# How a nanobody grips a DUF6907 domain from Streptomyces

A tryptophan on a strand sits at the center of this site, offering a broad, greasy, aromatic surface to anything that docks there. It belongs to a DUF6907 domain-containing protein from Streptomyces, and the chain considered here may be one domain of a larger protein.

Target sequence: MTARTVSIETSDHGTVEVPEPAWCTGAAHPDGVERDAIAHTGPTINVMADTERGPRRLLELLLWADAFPTPANRHGDAVYVAVQLLDGDYFGYDVTGLDGLAADLLEAAGRVRYMARRLAVENRGGDR

The tryptophan is W64. Around it lie more nonpolar and aromatic residues: A37 on a helix, Y80, A82 and F91 on strands, and Y90 in a loop. The rim is different in character, with acidic residues such as D31, E34, E60 and D66, and a loop running from G26 to E34.

The binder is a nanobody, a single antibody domain that makes most of its contacts through three loops, CDR1, CDR2 and CDR3.

Starting binder sequence: QVQLVESGGGLVQPGRSLRLSCAASGYTFNGVFAAWYRQAPGKQRELVASIVIFSPDQYADSVKGRFTISRDNGKNTVYLQMNSLKPEDTAVYYCNVGSKTYWGQGTQVTVSS

Backbone model:
């Protein structure tokens, strides 16, 4: 139950004491950032695809919590999942958002499978 | 285990530009945090620029408007674009891609006429 606390030197609020959830992988956080940028991060899950030029990351997921949430923070829950799609920005997902992402990925898998079957037909030469 | 390799430093005249790169490798690297620090002789290491996702990028007052931190779309490279360099920017520059865990060897930037 008792969360551990770490001391972090900030650029704008001096040294602050930050409770650290058990899932946070960083026991210490970088000194010198603004207080409102301090966050907790969980272990990363990577979804990879093999390519002719080696593995590429399709998406990255990790638990995220702002240590000092601000009114401008669009994520209402204290803990959410940060997801990076391909090489783009990160977005915050709640449970419903993750279920929706999972549904989208299932549909995408079906489309990839269709293209694989289409390619097999074309390579048999049956259309010629 | 994460390894960090900084590059792009050198000797330049005041007013010129340099672009530093930090290539990171290792299982635990992700793009949620990246920072550049610098250490001039006789001074403590100071934060120069940082990316924390969901937050605006941050810059030390002495470099604001002149330096830009960025991350490559490929995710394992962090950049620092340094424009309008001044002699005061002379330092060894280090990248960091985790909380306090991994540091590269640094790259020397010398701004001198």
């Amino acid at each position: 139950m008792t969360a551990r606390t770490v001391s972090i030197e900030t650029s704008d609020h001096g040294t602050v004491e930050v409770p650290e959830p058990a899932w946070c992988t960083g026991a210490a956080h970088p000194d010198g950032v603004e207080r409102d940028a301090i966050a907790h991060t969980g272990p990363t899950i990577n979804v990879m695809a093999d390519t002719e030029r080696g593995p590429r990351r399709l998406l990255e997921l990790l638990l995220w919590a702002d240590a000092f949430p601000t009114p401008a923070n669009r994520h209402g829950d204290a803990v959410y999942v940060a997801v990076q799609l391909l090489d783009g920005d990160y977005f915050g997902y709640d449970v419903t958002g993750l279920d929706g992402l999972a549904a989208d990925l299932l549909e995408a898998a079906g489309r990839v499978r269709y293209m694989a079957r289409r390619l097999a037909v074309e390579n048999r030469g049956g259309d010629r | 285990q994460v390894q960090l390799v900084e590059s792009g430093g050198g000797l330049v005249q005041p007013g010129r530009s340099l672009r530093l790169s930090c290539a990171a490798s290792g299982y635990t690297f992700n793009g949620v945090f990246a920072a550049w620090y610098r250490q001039a002789p006789g001074k403590q290491r100071e934060l120069v620029a940082s990316i924390v996702i969901f937050s605006p990028d941050q810059y030390a007052d002495s470099v604001k408007g002149r330096f830009t931190i960025s991350r490559d779309n490929g995710k394992n490279t962090v950049y620092l674009q340094m424009n309008s360099l001044k002699p005061e920017d002379t330092a060894v520059y280090y990248c960091n891609v985790g909380s306090k865990t991994y540091w590269g060897q640094g790259t020397q930037v010398t701004v001198s006429s």

Residues are numbered sequentially along each chain, not by an antibody scheme. In the starting model, the binder's V32, V52, I53 and F54 all pack against W64. N30 hydrogen-bonds to T44, Q58 to E34, and K100 forms a salt bridge with D31. Structures and binding effects alike are computed here, not measured, so whether any of these sequences really binds is unknown. Each variant below is compared with the parent sequence, meaning the best design up to that point.

1. After N30M in CDR1 and F54I in CDR2, the binder is predicted to bind far more loosely. In the parent sequence, N30 hydrogen-bonds to the target's T44, while F54 packs on W64, Y80, A82, Y90 and F91. In the variant, the model no longer places either new side chain with confidence. One probable factor is that isoleucine has no aromatic ring to set against this ring-rich patch, but the two changes came together and their shares can't be separated. The parent sequence stays.

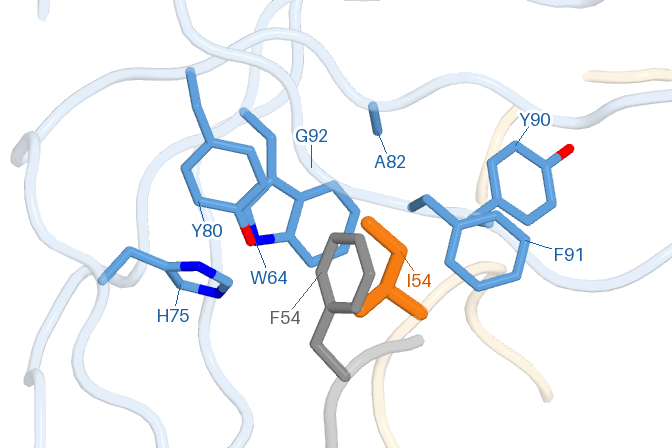
Close-up of F54I near target residues W64, Y80, A82, Y90 and F91, with the old side chain in gray, the new one in orange and the target in blue. These views use one predicted model apiece and draw its polar contacts as dashes; some don't hold up in repeat predictions, and the text doesn't count them.

2. If we introduce F29T in CDR1, V52I in CDR2 and G98M in CDR3, what we will see is tighter binding, by prediction. V52 packs on the target's A37 and W64; I52 keeps both and adds P30 and V33. Isoleucine is slightly larger than valine and just as nonpolar, which may let it cover more of this surface. The other two changes show little: position 29 only grazes the target, moving from R57 to E60, and position 98 makes no lasting contact before or after. Nearby, Q58 also gains packing on V33. No variant isolates the three, but all become part of the parent sequence.

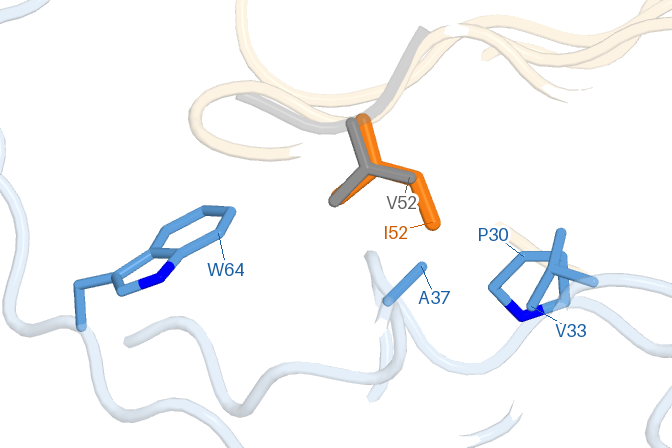
Close-up of V52I beside target residues P30, V33, A37 and W64.

3. Due to I52V and F54W, both in CDR2, the interaction is predicted to be severely undermined. The parent's I52 packs on P30, V33, A37 and W64 of the target, and its F54 fills the aromatic patch from W64 to F91. With valine and tryptophan in their places, the modelled position of both residues becomes unreliable. Tryptophan is aromatic too, but it is bulkier than phenylalanine, and that extra size may be hard to accommodate. The parent sequence is unchanged.

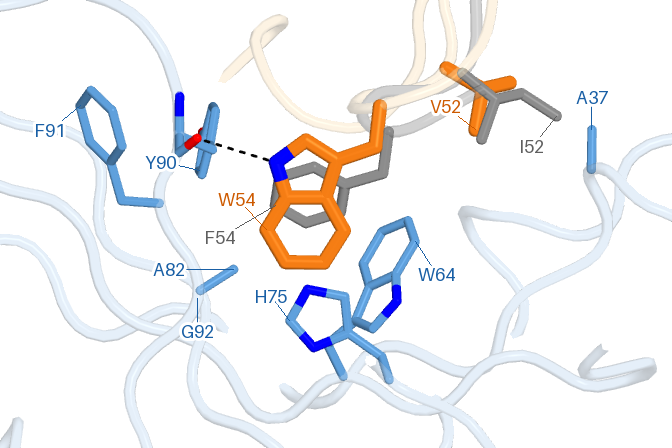
Close-up of I52V and F54W with target residues A37, W64, A82, Y90 and F91.

4. After F33M in CDR1 and S55R in CDR2, the binder is predicted to bind tighter. Position 33 packs on the target's P30 with either side chain. Position 55 changes much more: S55 lies only lightly against D36 and A37, whereas R55 forms a salt bridge with D66, hydrogen-bonds to the backbone of D36, A37 and I38, and packs on A37. A positive side chain beside an acidic one is a likely source of the gain, though F33M was never tested apart from it. Both changes carry forward.

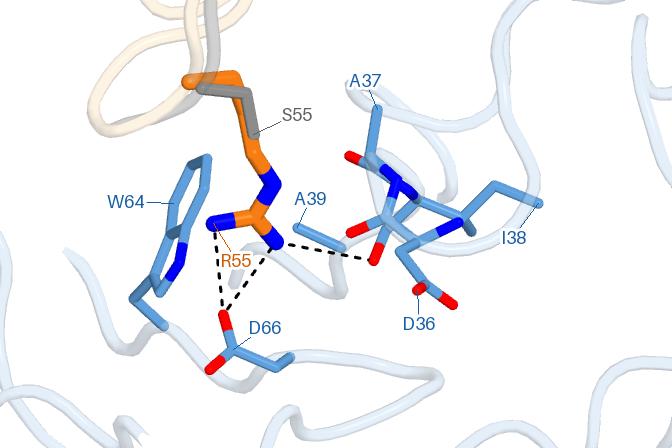
Close-up of S55R reaching target residues D36, A37, I38 and D66.

5. If we introduce I52V and F54Y in CDR2, what we will see is much looser binding, according to the model's prediction. The parent's I52 packs on P30, A37 and W64 of the target, and F54 on W64, Y80, A82, Y90 and F91. In the variant neither residue settles into a trustworthy position. Tyrosine is phenylalanine plus a polar hydroxyl, which may sit poorly against a largely nonpolar patch, but valine's part in the loss is unknown. Neither change is kept.

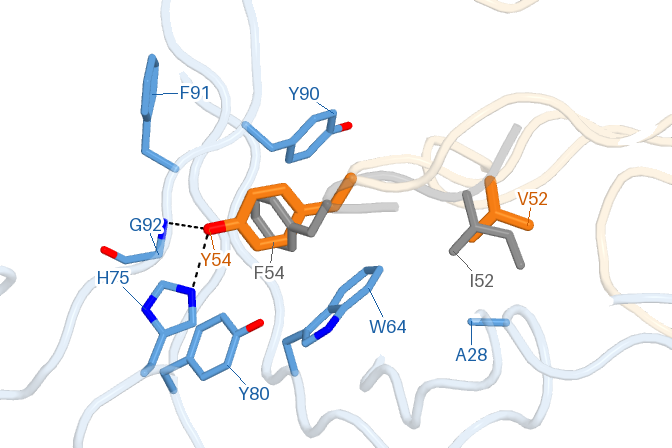
Close-up of I52V and F54Y with target residues W64, Y80, Y90 and F91.

6. Due to S50G and F54Y in CDR2 and S99T in CDR3, the interaction is predicted to be undermined. This time Y54 has a clear place: it packs on the target's W64, H75, Y80, Y90 and F91 and hydrogen-bonds to the backbone of F91 and G92, but it gives up A82. S50 only brushes V33, and G50 loses even that. T99 keeps the parent serine's hydrogen bond to the backbone of G26 but not its packing on A27. V32 also leaves W64 and Y90 for T41, and I52 leaves A37. The new hydrogen bonds apparently don't repay the lost packing. The parent sequence stands.

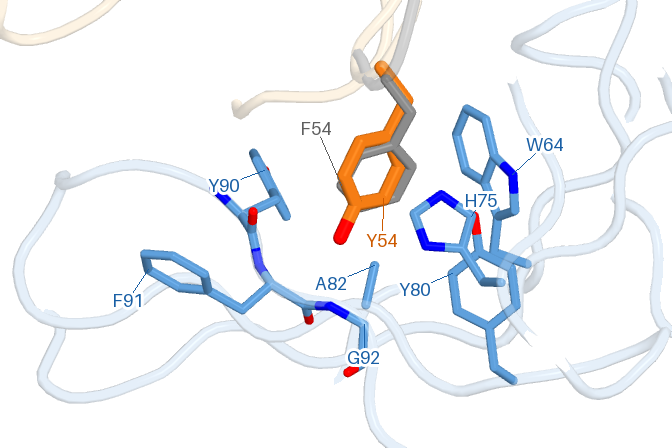
Close-up of F54Y near target residues W64, H75, Y80, F91 and G92.

7. After T29Y in CDR1, Q58K in CDR2 and S99F in CDR3, the binder is expected to bind far more loosely. K58 forms a salt bridge with the target's E34, but Q58's packing on V33 and E34 and its hydrogen bond to the backbone of E34 are gone. F99 packs on A28 and P30, replacing S99's hydrogen bond to the backbone of G26 and its packing on A27. Y29 merely skims R57, and I52 loses A37. Phenylalanine's bulk may crowd the 26–30 loop, although the contacts don't account for so large a drop. All three changes are dropped.

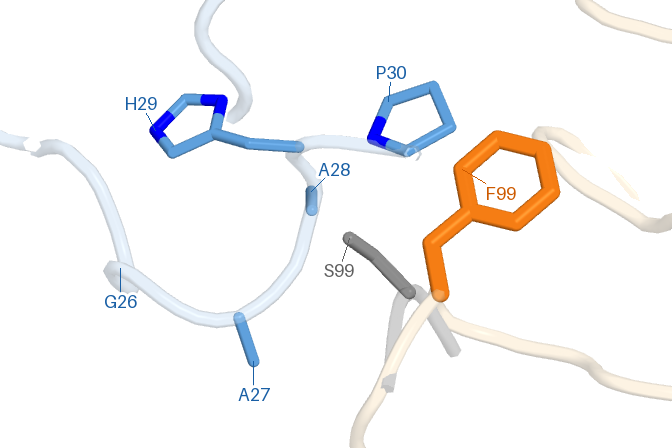
Close-up of S99F against target residues G26, A27, A28 and P30.

8. If we introduce N30S in CDR1 and S99A in CDR3, what we will see is tighter binding, again as a prediction. N30 hydrogen-bonds to the target's T44; S30 does so to E60 instead. S99's hydrogen bond to the backbone of G26 gives way to a backbone-to-backbone one between A99 and A27, with packing on A27, H29 and P30. Alanine is small and nonpolar, which plausibly suits close packing along this loop. T29's backbone also gains a hydrogen bond to R57, and M98 now packs on A27. The changes can't be credited separately, and both join the parent sequence.

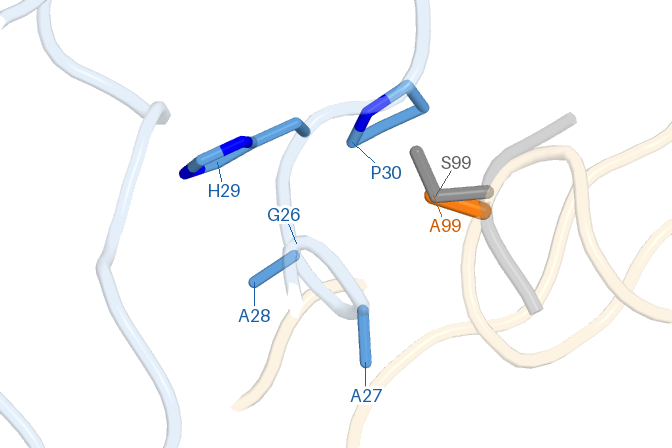
Close-up of S99A along the target loop at G26, A27, H29 and P30.

9. Due to T29S in CDR1 and A99Y in CDR3, the interaction is predicted to be undermined. S29 keeps the backbone hydrogen bond to the target's R57. Y99 retains all of A99's contacts with A27, H29 and P30 and adds a hydrogen bond to D31. Yet the neighboring K100 loses its salt bridge with that same D31. Trading a pairing of opposite charges for a hydrogen bond with an uncharged side chain could explain the decline. A99 and T29 remain.

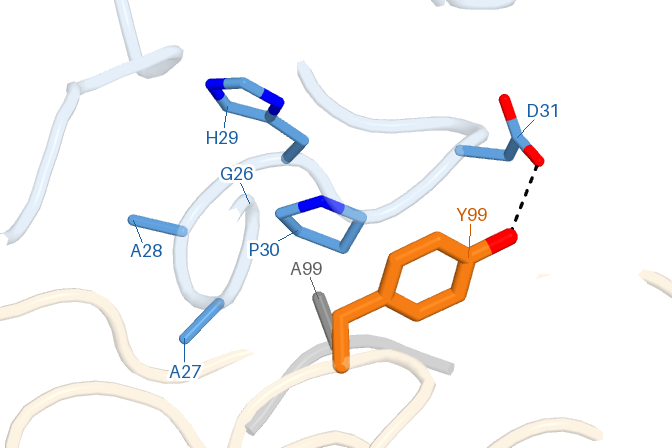
Close-up of A99Y with target residues A27, H29, P30 and D31.

10. After I53L and F54W in CDR2, the binder is predicted to bind more loosely. L53 packs on the target's W64 and Y90, just as I53 does. W54 keeps W64, A82, Y90 and F91, gains G92 and a hydrogen bond to the backbone of Y90, but loses Y80. Elsewhere M33 picks up A28, while I52 no longer packs on W64. The larger tryptophan may push its neighbor off that central surface. The parent sequence is kept.

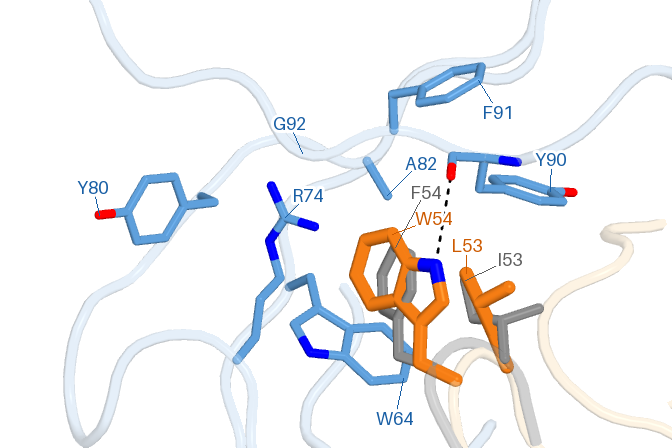
Close-up of I53L and F54W near target residues W64, Y80, Y90, F91 and G92.

11. If we introduce S30E in CDR1 and F54S in CDR2, what we will see is much looser binding, the model predicts. S30 hydrogen-bonds to the target's E60, and F54 covers W64, Y80, A82, Y90 and F91. With both replaced, neither residue can be placed dependably. A glutamate at position 30 would bring negative charge toward the equally negative E60, a likely source of repulsion, while serine at 54 gives up a large aromatic side chain. Which matters more is unresolved, and neither change survives.

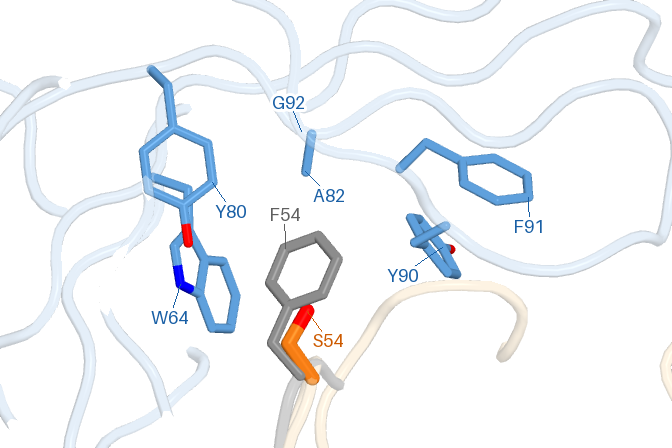
Close-up of F54S, laid onto the earlier design's pose, with target residues W64, Y80, A82, Y90 and F91.

12. Due to S30G in CDR1 and S50T in CDR2, the interaction is predicted to be undermined. G30 has no side chain and makes no lasting contact, so the hydrogen bond to the target's E60 disappears. T50 touches V33 as lightly as S50 did. T29's backbone also loses R57, and I52 loses V33 and A37. The missing polar side chain at 30 is one probable cause, though S50T may contribute. S30 and S50 stay.

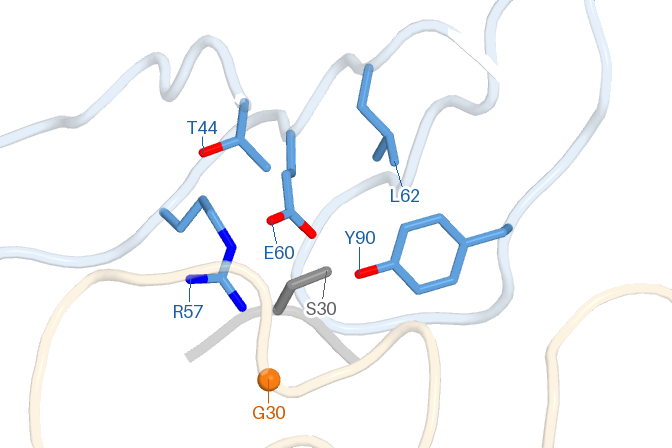
Close-up of S30G near target residues R57 and E60.

13. After S50E, I53N and F54L, all in CDR2, the binder is expected to bind far more loosely. In the parent sequence S50 grazes the target's V33, I53 packs on W64 and Y90, and F54 fills the patch from W64 to F91. None of the three replacements has a dependable position in the model. Asparagine is polar where I53 faces two aromatic residues, a probable mismatch, but with three simultaneous changes the blame can't be divided. The parent sequence stays.

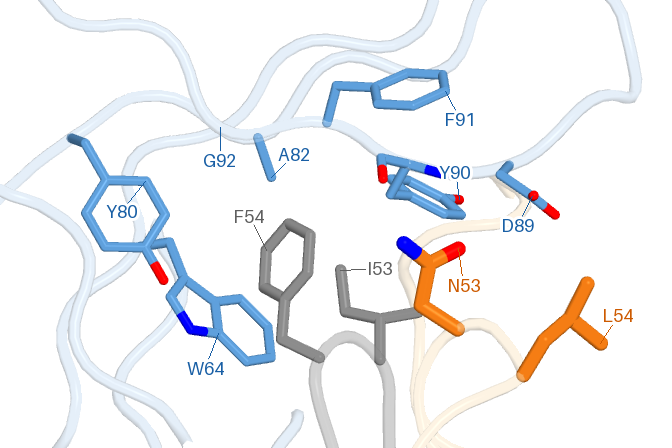
Close-up of I53N and F54L, laid onto the earlier design's pose, with target residues W64, Y80, A82, Y90 and F91.

14. If we introduce I52L and I53L in CDR2, what we will see is much looser binding, as predicted by the model. I52 packs on P30, V33, A37 and W64 of the target, and I53 on W64 and Y90; neither leucine is placed with any certainty. Leucine and isoleucine are equally large and similarly nonpolar, so the difference presumably lies in side-chain shape. The contacts can't show which position is more sensitive. Both isoleucines remain.

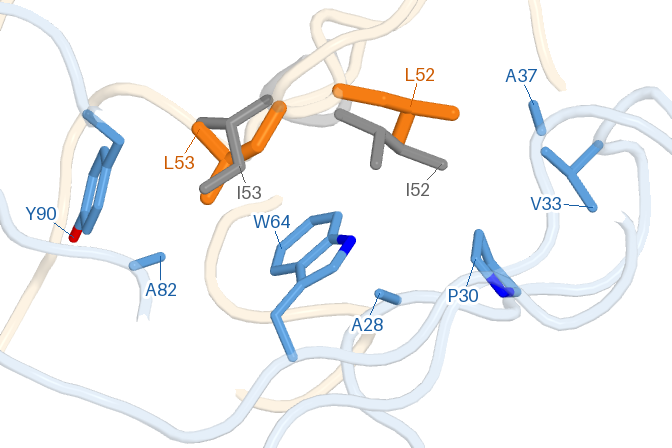
Close-up of I52L and I53L with target residues P30, V33, A37, W64 and Y90.

15. Due to S30G in CDR1 and I53S in CDR2, the interaction is predicted to be severely undermined. G30 still reaches the target's E60, now through its backbone, and S53 still packs on W64 and Y90. The contacts therefore look nearly intact and don't explain the size of the loss. Serine is smaller and more polar than isoleucine, so it may cover those aromatic residues less well. Neither change is adopted.

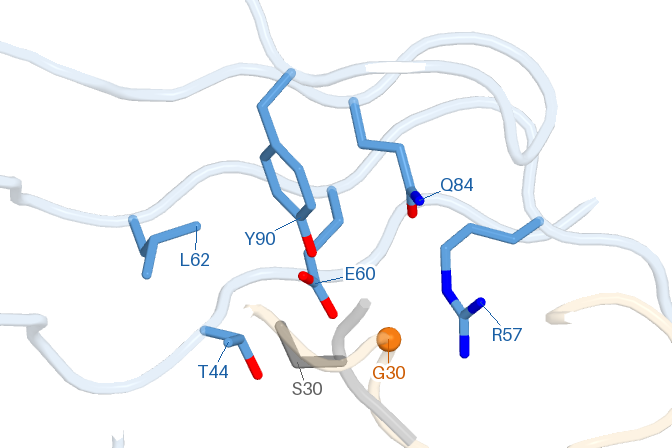
Close-up of S30G near target residues T44, R57 and E60.

The best design overall is therefore the one reached with N30S and S99A, which also carries F29T, F33M, V52I, S55R and G98M. It is predicted to bind far more tightly than the starting nanobody, though the model is only moderately confident in its interface.

Final binder sequence: QVQLVESGGGLVQPGRSLRLSCAASGYTTSGVMAAWYRQAPGKQRELVASIIIFRPDQYADSVKGRFTISRDNGKNTVYLQMNSLKPEDTAVYYCNVMAKTYWGQGTQVTVSS

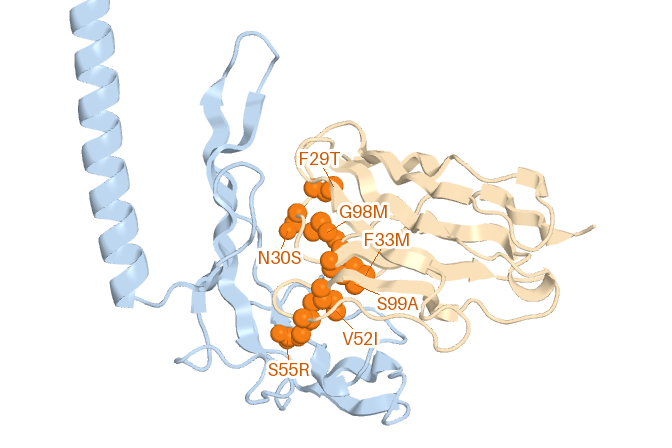
The whole final complex, with the target in pale blue, the binder in pale orange and the side chains that differ from the start as orange spheres.

What does this target want from a binder? Above all, the predictions favor a nonpolar CDR2 centered on W64. At position 54 they favor phenylalanine: isoleucine, leucine, serine, tyrosine and tryptophan all appear only in weaker variants, though always alongside other changes. Positions 52 and 53 favor isoleucine. Valine or leucine at 52, and leucine, asparagine or serine at 53, likewise come only with losses, again never alone.

Around that core, the predictions favor polar and charged side chains matched to the acidic rim. Arginine at 55 can pair with D66, and lysine at 100 with D31. Glutamine at 58 suits E34 and V33, and the one variant with lysine there fared much worse, though two other changes came with it. At 30, a small polar serine beside E60 looks preferable to glycine, methionine or glutamate.

Along the 26–30 loop, the predictions favor a small residue at 99. Alanine arrived with a gain, while threonine, phenylalanine and tyrosine came with losses. The benefits of threonine at 29, methionine at 33 and methionine at 98 are less certain, because each arrived in a group. The things to avoid are polar replacements in the W64 patch, negative charge near E60, and new contacts that cost K100 its hold on D31 or I52 its packing.